Researcher: The target is hydroxypyruvate isomerase from Gammaproteobacteria, and the binder is an 84-residue minibinder.

Target sequence: MLMKEDILLLIEPINHFDIPGFHLTGTRQALKLIDDVSCCNLKIQYDIYHMQRMEGELTNTMTQWADKIGHLQIADNPHRGEPGTGEINYEYLFTVIENSDYNGWVGCEYKPQTTTEAGLRWMDPYR

Starting binder: QHVIEHRVGRNQAKLWFQDDNGQPILLVTILRRDDDDDDDDDDYPLNVFKSDDLGLTLYFVLDSDGNIRVYDADGNLLVVVEAQ

Backbone model:
Amino acid sequence: MLMKEDILLLIEPINHFDIPGFHLTGTRQALKLIDDVSCCNLKIQYDIYHMQRMEGELTNTMTQWADKIGHLQIADNPHRGEPGTGEINYEYLFTVIENSDYNGWVGCEYKPQTTTEAGLRWMDPYR
Amino acid sequence: QHVIEHRVGRNQAKLWFQDDNGQPILLVTILRRDDDDDDDDDDYPLNVFKSDDLGLTLYFVLDSDGNIRVYDADGNLLVVVEAQ
């Protein structure tokens, strides 16, 4: 044992349509990884945009596994815009989350789209 | 495996792991909590992340400046998560 600190580790399933070949793409896979890893503070970052693309069943998944989810990320589908700009009923989804055992944070990681779209080039810091 | 760190917000770091072709395969986010009270015991420290399936081991070390240093199994420094 080295040092102890207030650290939360999050693994995030990411849809393999945006990142082909990404290893962790689903909630069930993430749960297996958490069970296999010998660590006490590992939880899922549940990204609603990604999981809508990969598996659906958003509220059922979040309520069933609320104790394994340490962070919720939100964006709308299909364009990854702000909640309310797409197909996900966030009003209903937030009602379910508020009544669930989930007591972690909700984060927003989406870009306001300008017409300068990142479509010029997908850029990765290693380029 | 290679890692690319992306810092998003305070007390947070993202570790992107890639295969030998540069293909991203895993994202691990390290979230450091402030001393604000929390309602649960989720603040237990994490010293080691080890996955045999991924062949991945991470060691976490608190340095004298209060930063968290993350090392791979070979002792290479991957990222520093700054305090605050």

What is the site like?

Modeller: It is a largely hydrophobic surface of strands, helices and loops. The binder's third strand pairs with the target's backbone at Leu8 and Leu10, while binder Trp16 rests against target Ile14, Ile19 and Phe22. All structures and outcomes here are computed, with nothing measured in a lab.

Researcher: Can I order valine in place of the binder's Asn47 without worrying about losing binding?

Modeller: Yes, predicted binding improves. Asn47, on the fourth strand, has no lasting target contact, whereas valine meets target Leu9 and Cys39, a nonpolar patch that probably suits it. The pose shifts, and binder Phe49 leaves target Val37. This mutant becomes the working design.

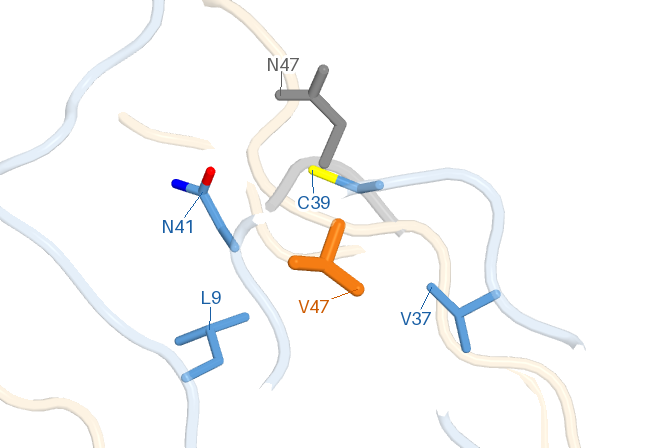
Valine (orange) in place of Asn47 (gray), with target Leu9, Val37, Cys39 and Asn41 (blue), the old binder overlaid on the new pose. Only one of the repeated predictions is pictured each time, with dashes for its possible hydrogen bonds; the text goes by what most predictions agree on, which may be fewer bonds.

Researcher: Is leucine in place of Thr29, with phenylalanine in place of Leu54, harmful or helpful?

Modeller: Very harmful, the predictions suggest. Thr29 lies against target Leu10 and shares a backbone hydrogen bond with it, while loop residue Leu54 touches target His23. The mutant has no reliable placement. Extra bulk may disturb the fit, but either change could be responsible.

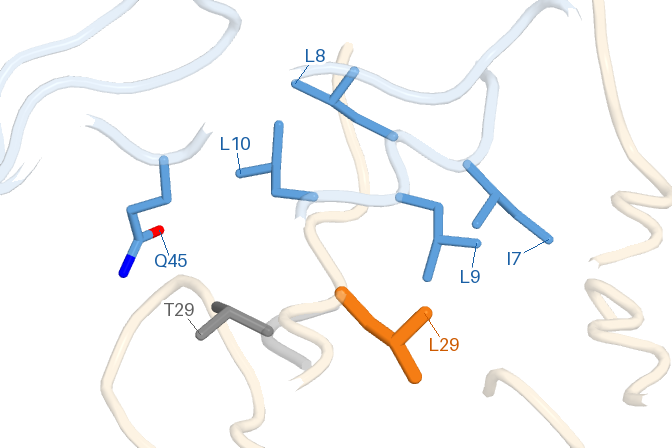
Leucine in place of Thr29, with target Leu8, Leu9, Leu10 and Gln45.

Researcher: Should glutamate in place of His6 bind worse than the working design?

Modeller: No, it is predicted to bind about the same. Neither residue at this first-strand position keeps contact with the target, which may explain the tolerance. His6 stays.

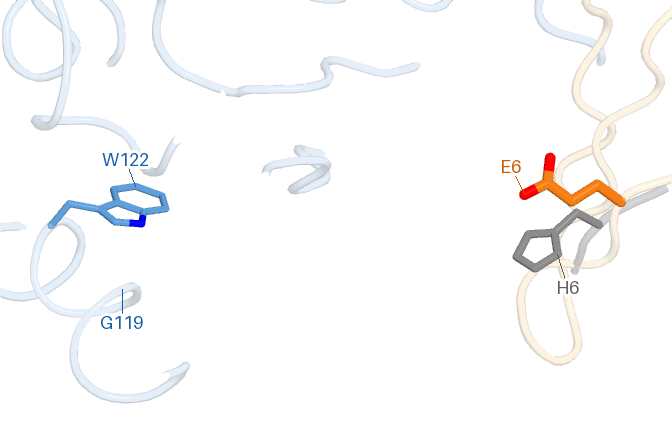
Glutamate in place of His6, with target Gly119 and Trp122.

Researcher: Is asparagine in place of Leu46, with histidine in place of Asp53, an upgrade?

Modeller: No, more of a predicted sidegrade. Binder positions 46 and 62 lose contact with target Lys4, while histidine touches target His23 as aspartate does. The Lys4 contacts seem dispensable here, and neither change is kept.

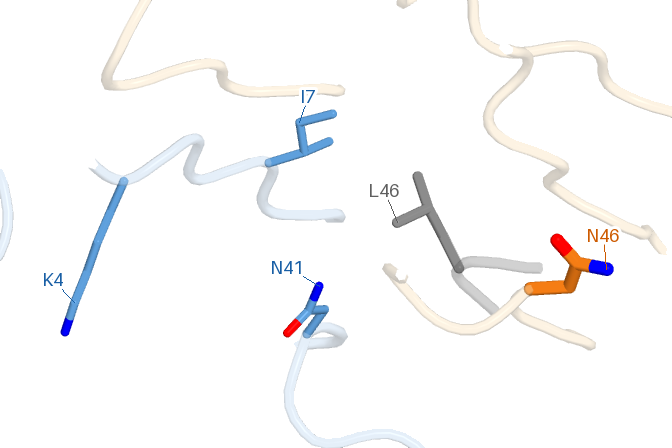
Asparagine in place of Leu46, with target Lys4, Ile7 and Asn41.

Researcher: How does binding shift, if at all, with leucine in place of Gly9?

Modeller: Predicted binding shifts downward. Neither loop residue holds a target contact, and binder Gln23 and Pro24 actually gain contacts with target Gly21 and Ile19, so contacts don't explain the drop. Perhaps the loop needs glycine's backbone freedom. Gly9 stays.

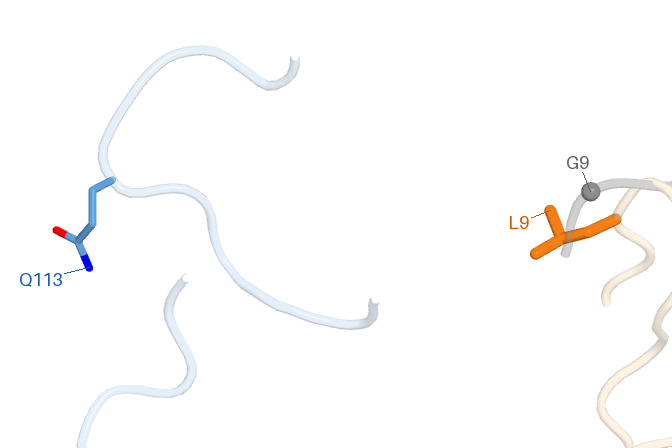
Leucine in place of Gly9, with target Gln113.

Researcher: Can I order glutamine in place of Arg32 and glutamate in place of Arg33 without losing binding?

Modeller: No, binding is expected to drop. Position 32 grazes target Asp6 and Ile7 either way. Position 33 keeps its backbone hydrogen bond to Asp6 but no longer nestles against it, and binder Lys14 loses its salt bridge to target Glu109. A more negative segment beside Asp6 may be unfavorable. Both arginines stay.

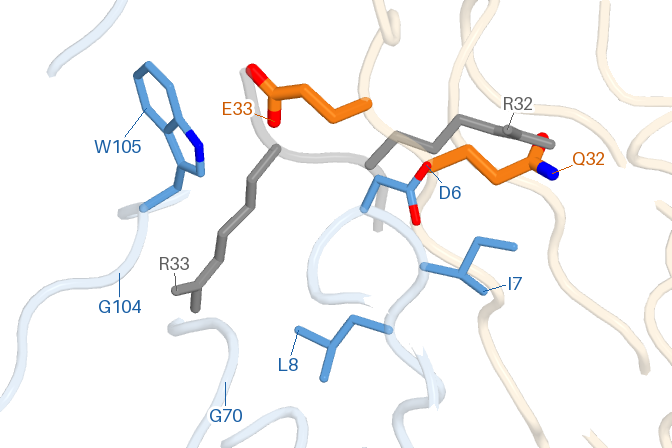
Glutamine in place of Arg32 and glutamate in place of Arg33, with target Asp6, Ile7 and Leu8.

Researcher: Is phenylalanine in place of Leu26, with isoleucine in place of Leu56, harmful or helpful?

Modeller: Helpful, by prediction. Leu26, on the third strand, only brushes target Ile11 and Phe22, whereas phenylalanine settles against Ile11, Leu24 and Leu33. Position 56 gains a faint contact with target His23, and binder Ile25 gains a backbone hydrogen bond there, though the Lys14 salt bridge is among the contacts lost. The ring plausibly fills a hydrophobic hollow, but its effect isn't isolated. Both changes enter the working design.

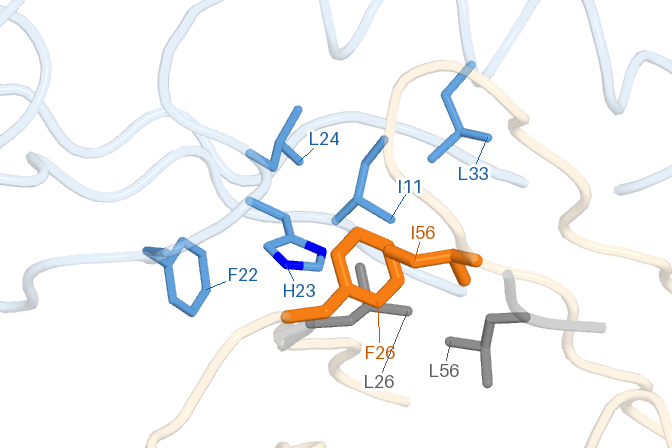
Phenylalanine in place of Leu26 and isoleucine in place of Leu56, with target Ile11, His23, Leu24 and Leu33.

Researcher: Should leucine in place of Phe26, with glutamate in place of Ile30, bind worse than that design?

Modeller: Yes, predicted binding is worse. Leucine again only skims target Ile11 and Phe22, and binder Ile25 loses its bond to target His23, although the Lys14 salt bridge returns. Glutamate touches target Leu9 as isoleucine does, but puts a charge against a nonpolar side chain. Either change could hurt, and neither is kept.

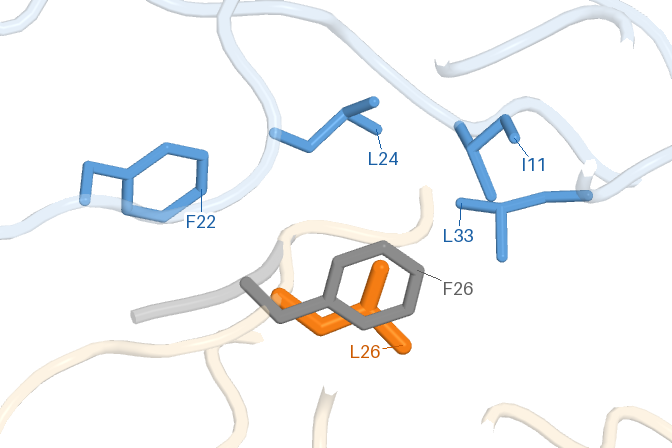
Leucine in place of Phe26, with target Ile11, Phe22, Leu24 and Leu33.

Researcher: Is arginine in place of Lys14, with leucine in place of Phe49, an upgrade?

Modeller: Yes, a predicted upgrade. Lys14, on the second strand, only grazes target Glu12 and Gln45, while arginine forms salt bridges with Glu12 and Glu109, probably helped by its broad charged tip. Position 49 trades target Leu9 and Ile11 for Val37 and keeps Leu42. Binder Asp53 loses a salt bridge to target Lys32. The credit can't be divided, and both changes join the working design.

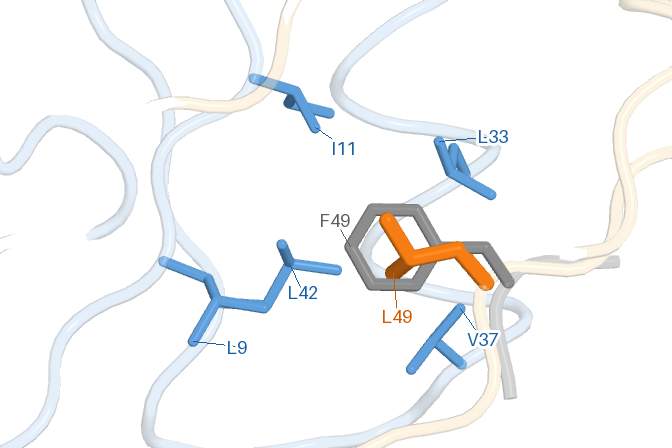
Leucine in place of Phe49, with target Leu9, Ile11, Val37 and Leu42.

Researcher: How does binding shift, if at all, with arginine in place of Phe26 and lysine in place of Leu54?

Modeller: It shifts sharply downward in the prediction. Phe26 and Leu54 both lean on target Leu24 and Leu33, and the mutant has no dependable pose. Burying positive charges in that hydrophobic patch is probably costly. The working design stands.

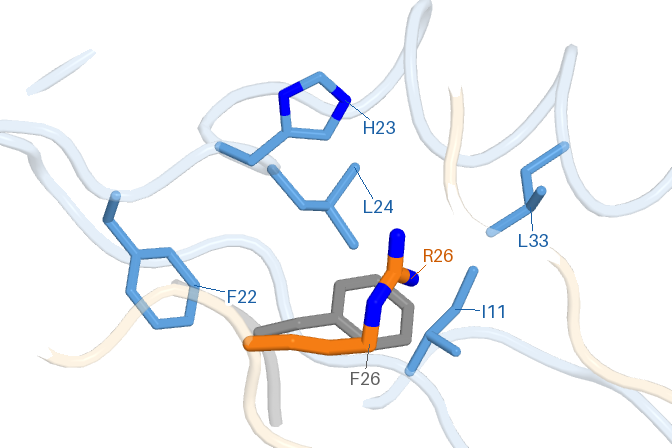
Arginine in place of Phe26, with target Ile11, Leu24 and Leu33.

Researcher: Can I order arginine in place of Gln12 and tyrosine in place of Val61 without losing binding?

Modeller: Yes, binding is expected to hold steady. Gln12 has no stable target contact, arginine just reaches target His71, and position 61 stays unengaged. Binder Leu46 and Val47 pick up contacts with target Leu2, without evident benefit. Neither change is kept.

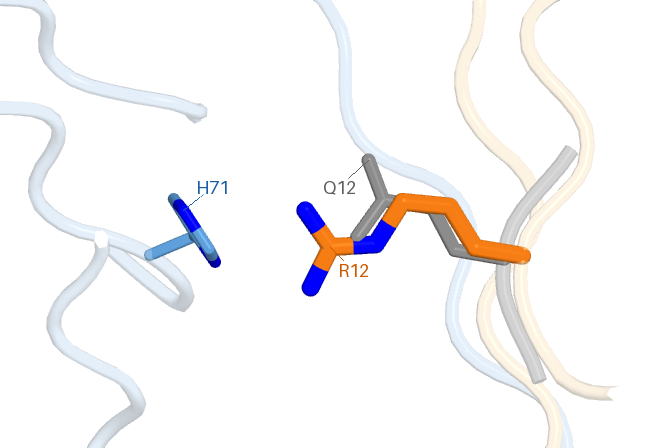
Arginine in place of Gln12, with target His71.

Researcher: Is arginine in place of His2 harmful or helpful?

Modeller: Neither, as modelled. This first-strand position has no persistent target contact with either residue, so the charge probably finds no partner. His2 stays.

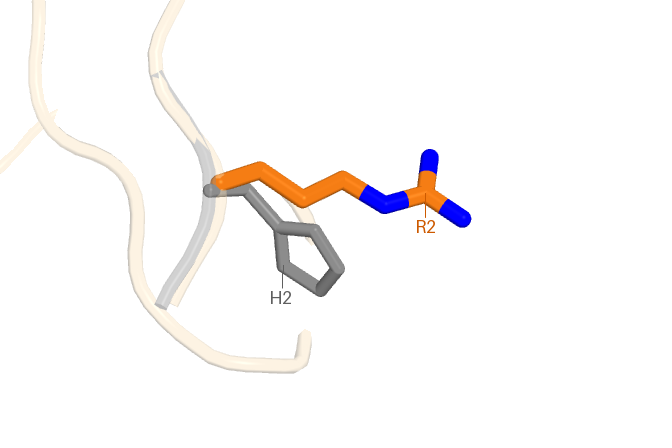
Arginine in place of His2, with no target residue close enough to draw.

Researcher: Should arginine in place of Gln12, with glutamate in place of Leu31, bind worse than the working design?

Modeller: No, predicted binding is about the same. Arginine gains a hydrogen bond to target Gln45. Glutamate gives up leucine's hydrophobic contacts with target Leu8 and Leu10 but preserves the backbone bond to Leu8. The effects might cancel or both be small. Neither change carries forward.

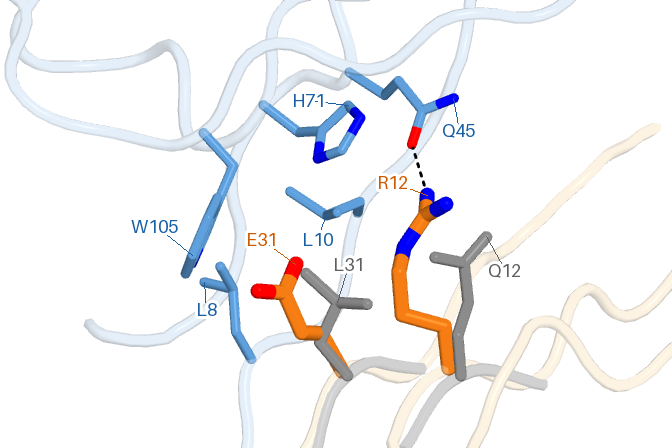
Glutamate in place of Leu31 and arginine in place of Gln12, with target Leu8, Leu10 and Gln45.

Researcher: Is glutamate in place of Leu31 an upgrade when paired with arginine in place of His2?

Modeller: No, a computed sidegrade. Position 31 loses the same contacts and keeps its backbone bond, while position 2 remains unengaged. With no new contact to compensate, strand pairing seems to matter more at 31 than the side chain. The working design is unchanged.

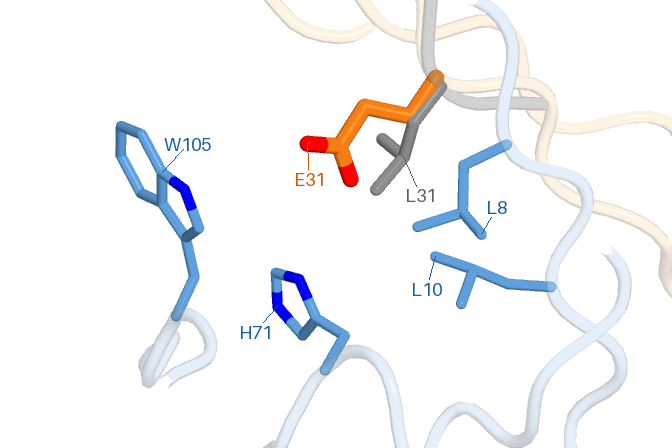
Glutamate in place of Leu31, with target Leu8, Leu10, His71 and Trp105.

Researcher: How does binding shift, if at all, with arginine in place of Gln12 and threonine in place of Lys50?

Modeller: Predicted binding doesn't shift. Arginine gains only glancing contact with target His71 and Gln73, and position 50 skims target Leu33 and Val37 either way. Both positions look peripheral, and neither change is kept.

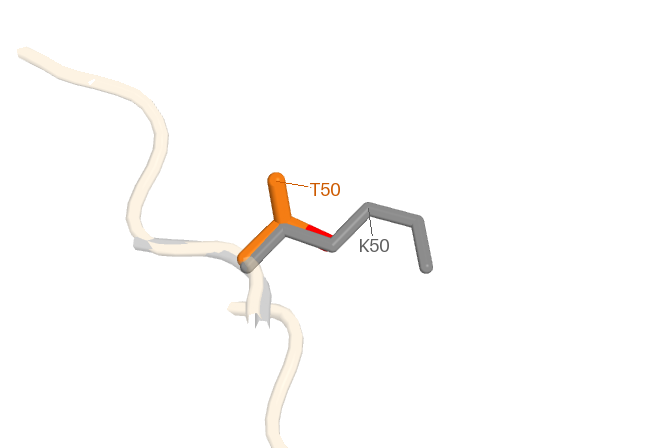
Threonine in place of Lys50, with no target residue near enough to draw.

Researcher: Can I order tryptophan in place of Phe26 without losing binding?

Modeller: No, predicted binding drops. Tryptophan keeps target Leu33 but loses Ile11 and Leu24. Binder Leu54 also loses its hold on target His23 and Leu24, although binder Leu27 gains a backbone bond to target Glu12. The larger ring probably fits the hollow poorly, and Phe26 stays.

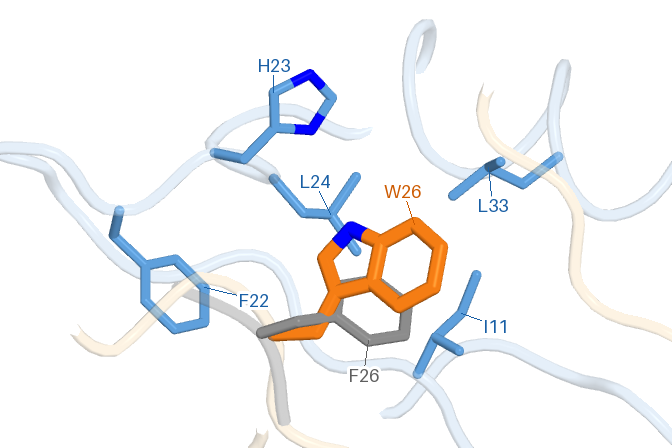
Tryptophan in place of Phe26, with target Ile11, His23, Leu24 and Leu33.

Researcher: Which design is best overall?

Modeller: The one carrying Arg14, Phe26, Val47, Leu49 and Ile56. It is predicted to bind far better than the start, with a confidently modelled interface.

Its sequence: QHVIEHRVGRNQARLWFQDDNGQPIFLVTILRRDDDDDDDDDDYPLVVLKSDDLGITLYFVLDSDGNIRVYDADGNLLVVVEAQ

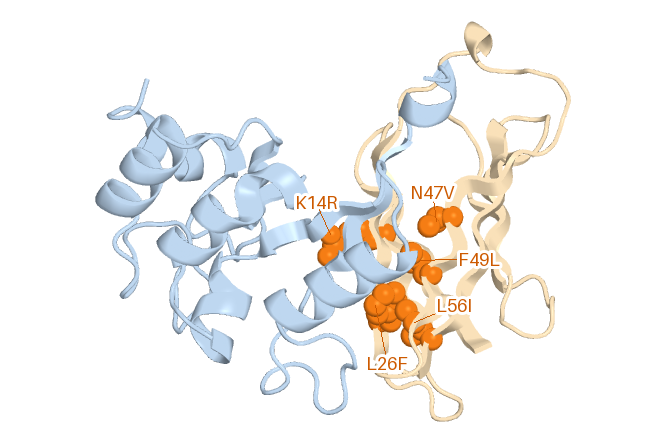
The final complex, target pale blue and binder pale orange, with side chains that differ from the start as orange spheres.

Researcher: What does this target want from a binder?

Modeller: The predictions favor backbone pairing from binder positions 25, 29 and 31 to target His23, Leu10 and Leu8, flanked by well-sized hydrophobic side chains. Valine at 47, against target Leu9 and Cys39, helps on its own. The favored design also has phenylalanine at 26 and leucine at 54 over target Leu24 and Leu33, leucine at 49 against target Val37 and Leu42, and tryptophan at 16 by target Phe22. Arginine at 14 complements target Glu12 and Glu109.

They disfavor tryptophan at 26 and leucine at 9. They also argue against several paired changes: positive charges at 26 and 54, extra bulk at 29 and 54, leucine at 26 with glutamate at 30, and a more acidic segment at 32 and 33.